# Edits to a nanobody against a Pedobacter N-acetyltransferase domain protein

The target was an N-acetyltransferase domain-containing protein from Pedobacter. Its binding site spanned helices, strands and loops, mixing aromatic and aliphatic side chains with charged ones. All structures and outcomes described here were computed, not measured.

Target sequence: MKIIQSSTINPVQKKAIHDLWNQEYPAKLKHGELNDLDDYLSGLADVEYHLLTSPSEEVVGWALRFTRNNQPWFAVVIDSNLHGQGHGRRLLDEMKKHTAELNGWVIDHNKDLKENGEYYRSPLGFYLKNEFIILPETRLELEKMSAVAIRWVNKK

Starting nanobody (VHH) sequence: QVQLVESGGGSVQAGGSLRLSCAASGSIYNLNIMAWFRQAPGKGREGVAVIDNNKRYGDAVKGRFTISQDNAKNTLYLQMNSLKPEDTAMYYCAAGYATAMLPYYFDPSDYQYWGQGTQVTVSS

Here is the predicted structure of the unmutated complex.
């Protein structure tokens, strides 16, 4: 598996990001149309894509790093069939290379269903193992999502 | 813990202008997506404008409305020019946190904090 880094994506890569988002996140969070993803991506500043590709060049995971309100934010999605193989850590390490911090939101429960009827498993344990901390007073509480903020700080 | 208070609504004739304000207070640290929504009688909440690193507008208001913010005063603005009777609605300020899991555009269910609204009425 290779990781491709780019500040831009082509239409094939964009569709793969859209499909993985809808496949792997809770069904409540899905994008309806590809144009909805375009609208979201067009609002991002300093965006950096990291695409995990199979030997056949299929995108099977992705990471985004971007800036909002002068803070670096991120997300990671990997095909659930590939979990537990170190790919998530590789994507995190690529994002950490030129930033002093990373901020993200983690669903910290296992009660949400994916489109395929399986439960979305919280990645909280994975981020804690990768030197992120929980910000327990900073929570998203929406009908479609309950999540806690996490943060990594470069200790150099 | 976040409070949003709108002001500046009122009645105006078609072709007129209004400027809405939304004052944010409370635990506003990392509050970094702000928006205006509107709701006409018998309809759902419709996205009007969103500000993050970019400014975004609903098709019905593009070219007529301008979203802006003053971070020193923690205040969001909506300048509404060339008003039409179709712009008559209750206007709401909304705010949320940065997240990669929510697209944060014109979906009201993506916003955690809401003001009480200010009424705009445009007569022909």
């Amino acid at each position: 598996m290779k990781i491709i880094q780019s500040s831009t994506i082509n239409p094939v890569q964009k569709k793969a990001i859209h499909d993985l988002w809808n496949q792997e996140y809770p069904a409540k969070l899905k994008h309806g149309e590809l144009n909805d993803l375009d609208d979201y991506l067009s609002g991002l500043a300093d965006v950096e894509y990291h695409l995990l590709t199979s030997p056949s060049e299929e995108v099977v995971g992705w990471a985004l790093r971007f800036t909002r309100n002068n803070q670096p934010w991120f997300a990671v999605v990997i095909d659930s069939n590939l979990h537990g193989q170190g790919h998530g850590r590789r994507l995190l390490d690529e994002m950490k290379k030129h930033t002093a911090e990373l901020n993200g939101w983690v669903i910290d429960h296992n009660k949400d269903l994916k489109e395929n009827g399986e439960y979305y498993r919280s990645p909280l344990g994975f981020y804690l193992k990768n030197e992120f901390i929980i910000l327990p007073e900073t929570r998203l509480e929406l009908e479609k999502m309950s999540a806690v903020a996490i943060r990594w700080v470069n200790k150099k | 813990q976040v409070q949003l208070v709108e002001s500046g609504g009122g009645s105006v004739q078609a072709g007129g202008s209004l400027r809405l304000s939304c004052a944010a207070s409370g635990s506003i640290y990392n509050l970094n997506i702000m928006a205006w929504f509107r709701q006409a009688p018998g309809k759902g909440r419709e996205g009007v404008a969103v500000i993050d690193n970019n400014k975004r507008y609903g098709d019905a208001v593009k070219g007529r409305f301008t979203i802006s913010q003053d971070n020193a005063k923690n205040t969001l603005y909506l300048q509404m020019n060339s008003l039409k009777p179709e712009d008559t609605a209750m206007y709401y300020c909304a705010a949320g946190y940065a997240t990669a899991m929510l697209p944060y555009y014109f979906d009201p269910s993506d916003y955690q904090y809401w003001g009480q609204g200010t009424q705009v009425t445009v007569s022909s």

Residues are numbered sequentially along each chain, without an antibody numbering scheme. At the start, the binder's CDR3 lay against a hydrophobic surface that included target L29, W105, L140 and M145, while CDR1 and CDR2 made mostly polar contacts. Every edit was made in the binder, and each design was compared with the baseline, the best design up to that point.

## A98S

A98, in CDR3, only grazed target R68. With serine there, the design ranked higher and became the baseline. S98 hydrogen-bonded to R68 through both its backbone and its side chain, suggesting that a small hydroxyl group suited this polar neighbor. Binder N53, N54 and A100 also gained contacts with target G43, S42 and Y40, respectively, although binder D52 lost its salt bridge to R68.

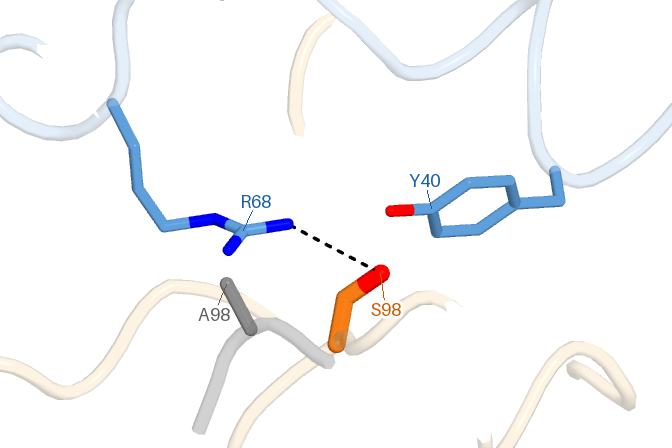
A98S near target Y40 and R68, with the old binder laid onto the new pose, the old side chain in gray, the new one in orange and target residues in blue. Throughout, dashed lines are the polar contacts of just the one model drawn; some don't hold up in repeat predictions, and the text doesn't count them.

## Q112H

Q112, in CDR3, hydrogen-bonded to the backbone of target R139 and E141 and rested against target L140 and E141. Histidine was predicted to destabilize the complex severely and was not kept. No reliable binding pose emerged, so its contacts could not be described. A rigid ring may have been unable to reach the target backbone as the flexible amide did.

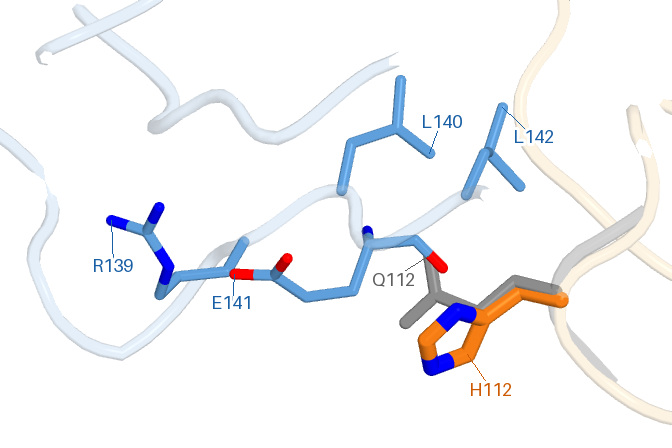
Q112H near target R139, L140, E141 and L142.

## Y97W

Y97, in CDR3, lay against target W105 and L140. The tryptophan design ranked lower, leaving the baseline unchanged. W97 touched the same residues, but its neighbors rearranged. Among other shifts, binder S98 lost its backbone hydrogen bond to target R68 and formed one to target W105, and binder A100 left target Y40. The larger ring probably displaced the loop.

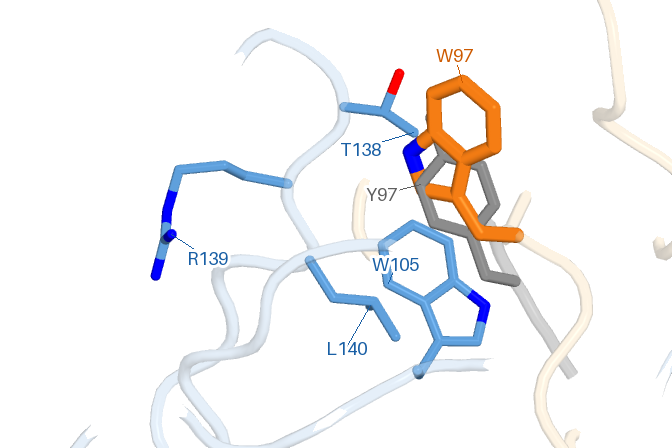
Y97W near target W105, T138, R139 and L140.

## N32D and D110N

N32, in CDR1, leaned on target R68, and D110, in CDR3, formed a salt bridge with target K144. Together the edits were predicted to boost binding, and both entered the baseline. D32 added a salt bridge to R68, while N110 held K144 through a hydrogen bond. An acid beside R68 plausibly helped, and K144 may have tolerated a neutral partner, but neither edit was tested alone.

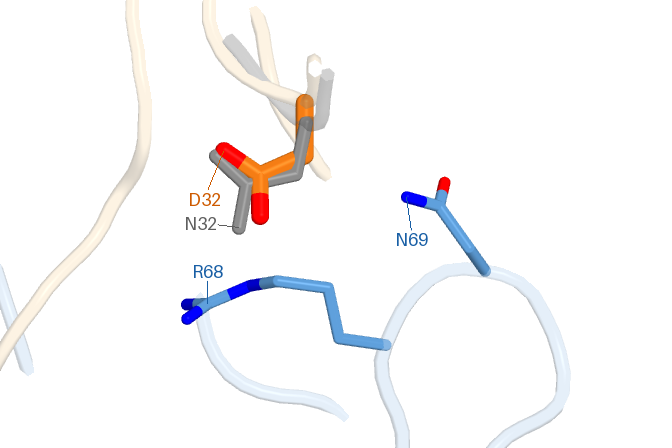
N32D near target R68 and N69.

## L102I and S109Q

In CDR3, L102 nestled against target L140, L142 and M145, and S109 hydrogen-bonded to target K144. This pair was expected to reduce affinity and was dropped. I102 touched target L29 and M145 but no longer L140 or L142, and Q109 merely brushed target L142, E143 and K144. Either the altered branching at 102 or the lost hydrogen bond at 109 could have been responsible.

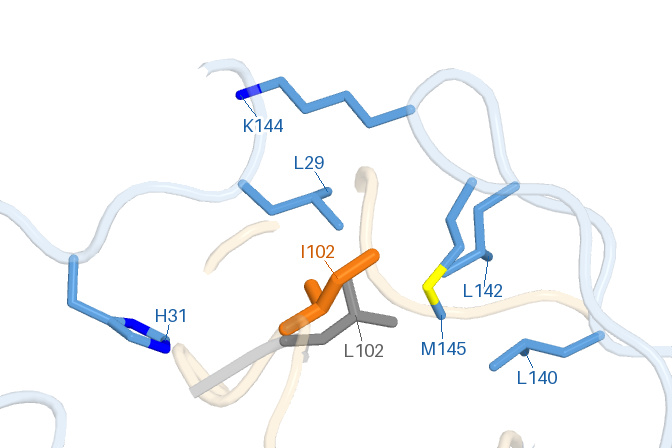
L102I near target L29, H31, L140, L142, K144 and M145.

## S98A and Q112K

S98 touched and hydrogen-bonded to target R68, while Q112 contacted target L140 and E141 and bonded to the E141 backbone. The double edit ranked lower, and the baseline stood. A98 still touched R68 but made no hydrogen bond, and K112 made only marginal contact with target E141 and L142. Binder L102 also slid from target L140 and L142 toward L29. Each edit removed a hydrogen bond, so both may have contributed.

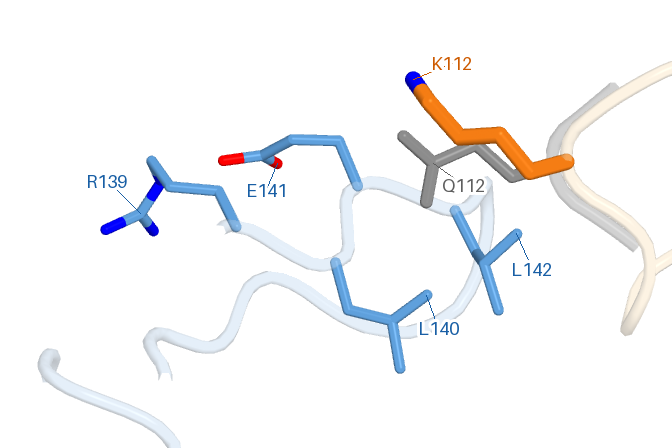
Q112K near target R139, L140, E141 and L142.

## D52E and S98T

D52, in CDR2, by now made only faint contact with target G43, while S98 lay against target R68 and hydrogen-bonded to it. The combination was predicted to stabilize the complex and became the new baseline. E52 formed a salt bridge with R68, probably because its extra methylene gave it the reach. T98 preserved the contacts of serine, and its own contribution could not be separated.

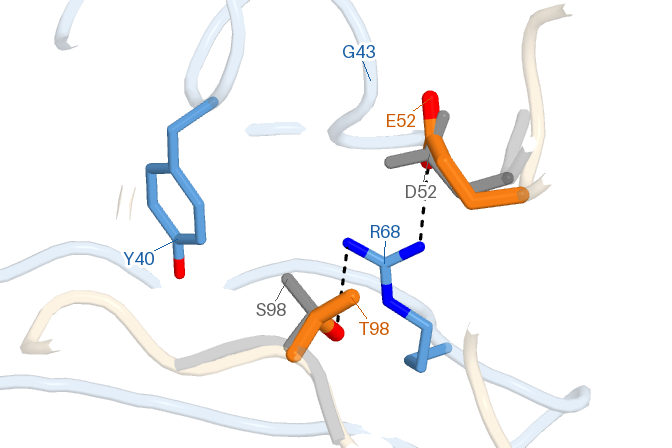
S98T and D52E near target Y40, G43 and R68.

## T99W

T99, in CDR3, rested on target W105. Tryptophan was predicted to diminish binding sharply, so threonine stayed. W99 touched more of the hydrophobic surface, namely target L29, W105, L140 and M145, but in CDR2, binder N54 and R56 lost their hydrogen bonds to target S42 and D39. The bulky ring may have propped the nanobody away from that helix, at a cost the added packing did not repay.

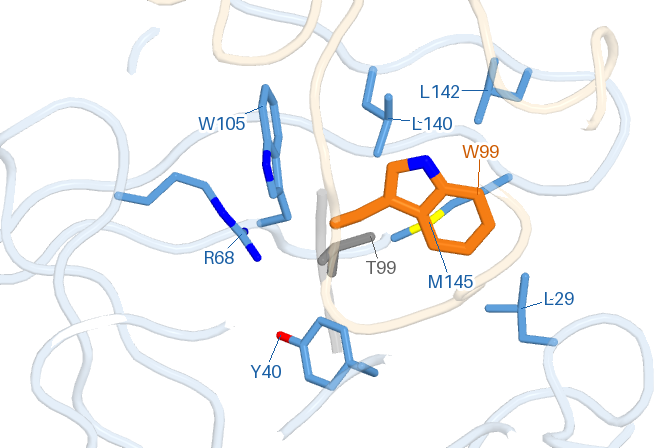
T99W near target L29, Y40, R68, W105, L140, L142 and M145.

## E52D and T98A

Both old residues engaged target R68, E52 by a salt bridge and T98 by packing and a hydrogen bond. The design ranked below the baseline and was set aside. D52 only skimmed target G43, and A98 held R68 through a backbone hydrogen bond alone. The loss of both side-chain interactions with the arginine was the likely cause, though their shares were unresolved.

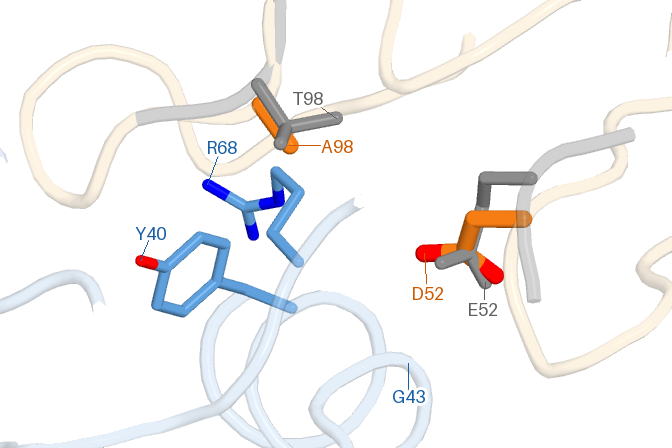
T98A and E52D near target Y40, G43 and R68.

## T98K

T98 sat against target R68 and hydrogen-bonded to it. Lysine in its place was expected to reduce affinity and was not adopted. K98 reached over to target Y40 and bonded to the backbone of target G43, while its own backbone bonded to R68. These contacts apparently did not offset losing the small hydroxyl side chain and placing a positive charge near an arginine.

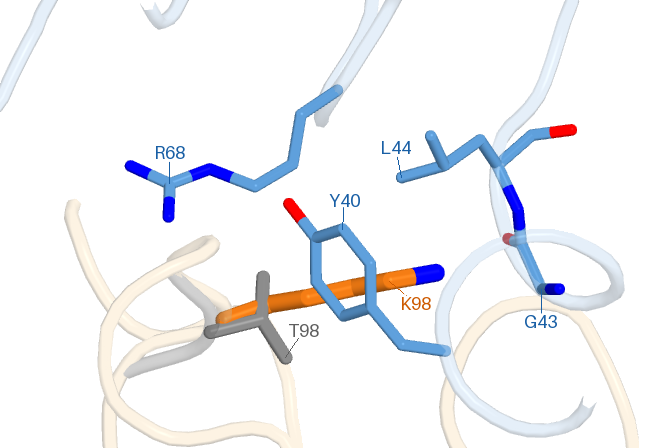
T98K near target Y40, G43, L44 and R68.

## N54E

N54, in CDR2, hydrogen-bonded to the backbone of target S42. The glutamate design ranked about level with the baseline, which was retained. E54 hardly met target S42 and G43, and binder R56 also lost its hydrogen bond to S42. The bonds to this serine therefore seemed to matter little by themselves.

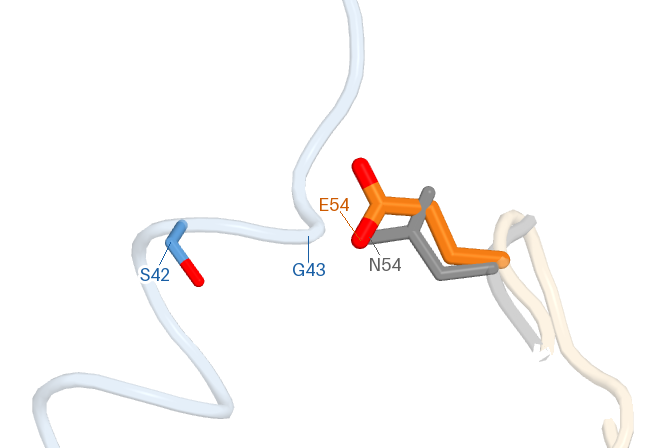
N54E near target S42 and G43.

## T98W and S109P

T98 and S109 each touched and hydrogen-bonded to a basic target residue, R68 and K144 respectively. Replacing both was predicted to destabilize the complex greatly, and neither edit was kept. The binder could not be placed with confidence. Tryptophan may have been too large beside R68, and proline would have removed a hydroxyl and constrained CDR3, but the two effects could not be distinguished.

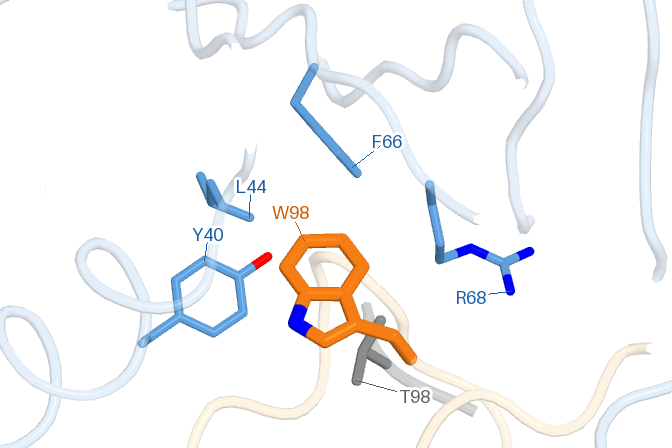
T98W near target Y40, L44, F66 and R68.

## Y104N

Y104, in CDR3, lay against target D36. Asparagine left predicted binding essentially unchanged, and the baseline kept tyrosine. N104 touched target H31 and D36, while binder P103 lost contact with target Y40. An aromatic ring thus appeared unnecessary beside this polar part of the site.

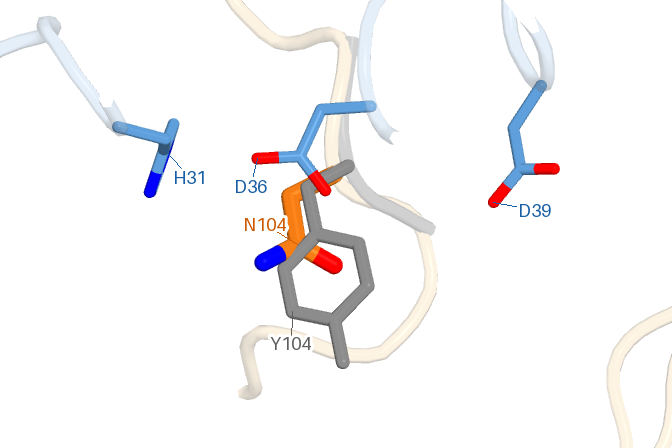
Y104N near target H31, D36 and D39.

## N53S and Y111E

N53, in CDR2, touched target G43 and hydrogen-bonded to its backbone, whereas Y111, in CDR3, scarcely reached target L142. The pair was predicted to diminish binding and was discarded. S53 reproduced the contacts of asparagine, and E111 remained at the fringe of L142, so the direct contacts did not explain the result. Elsewhere, binder L102 lost target L140 and L142, hinting at a shift in CDR3.

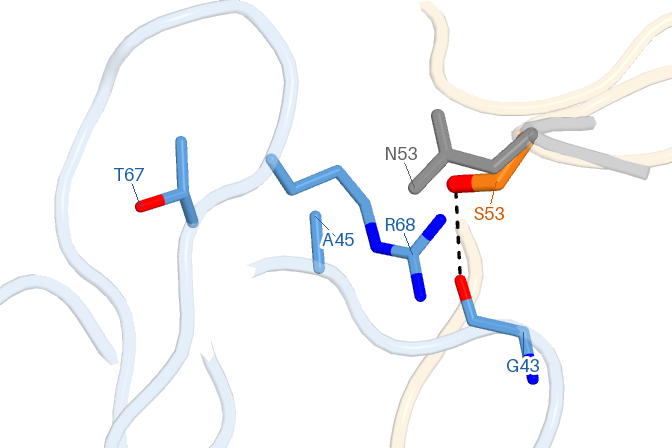
N53S near target G43, A45, T67 and R68.

## N53G

N53 again began with its packing and hydrogen bond at target G43. With glycine, the design ranked about the same, and the baseline did not change. G53 made no persistent contact with the target, so the side chain seemed dispensable. This made Y111E the likelier cause of the previous result, although it was never tested alone.

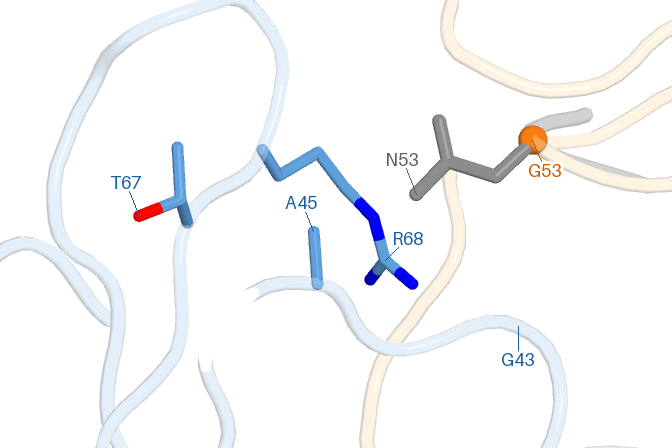
N53G near target G43, A45, T67 and R68.

## E52D

E52 formed a salt bridge with target R68. Shortening it to aspartate was expected to reduce affinity, so glutamate was retained. D52 lost the bridge and only grazed target G43, and new contacts by binder N30, Y104 and Y105 evidently did not compensate. Because the charge was unchanged, this single edit pointed to side-chain length as the advantage of glutamate.

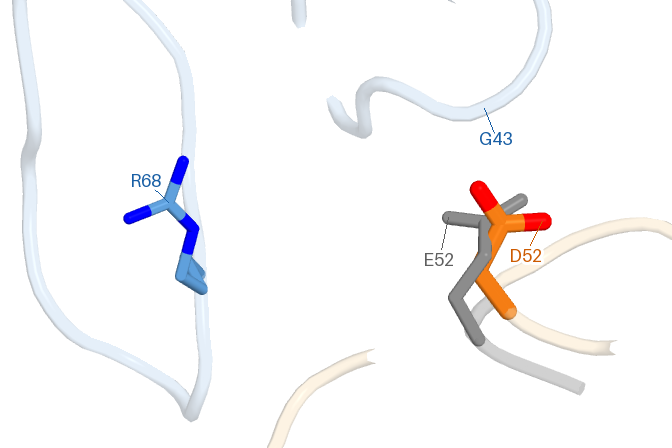
E52D near target G43 and R68.

## The final design

The best design was the baseline established by D52E and S98T. It carried N32D, D52E, A98T and D110N relative to the start, ranked far higher than the start, and had a confidently predicted interface. In this model, binder D32 touched target R68 and hydrogen-bonded to target N69, without the salt bridge seen earlier.

Final sequence: QVQLVESGGGSVQAGGSLRLSCAASGSIYNLDIMAWFRQAPGKGREGVAVIENNKRYGDAVKGRFTISQDNAKNTLYLQMNSLKPEDTAMYYCAAGYTTAMLPYYFDPSNYQYWGQGTQVTVSS

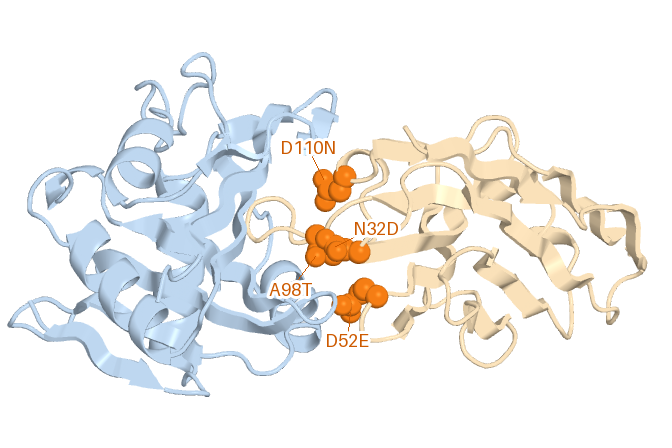
The final complex, with the target in pale blue, the binder in pale orange and side chains that differ from the start as orange spheres.

## What the target wants from a binder

The predictions favored surrounding target R68 with an acid long enough to reach it, glutamate at binder position 52, and a small hydroxyl residue, serine or threonine, at 98. Aspartate at 32 and asparagine at 110 were favored as a pair.

On the hydrophobic surface, the best model used binder Y97 and T99 against target W105, and binder L102 against target L140, L142 and M145. Binder M101 contacted target Y25, L29, W105, I107 and M145, though it was never varied. Binder D107, S109 and N110 supplied polar partners for target K144, and binder Q112 bonded to the backbone of target E141. Binder positions 53, 54 and 104 tolerated the single substitutions tried.

The predictions disfavored tryptophan at 97 or 99, lysine at 98, aspartate in place of E52, and histidine at 112. Designs that replaced L102, S109 or Y111, or carried W98 or K112, also ranked lower, but only as double edits. Overall, the models rewarded well-placed polar groups around target R68 over added bulk on the hydrophobic surface.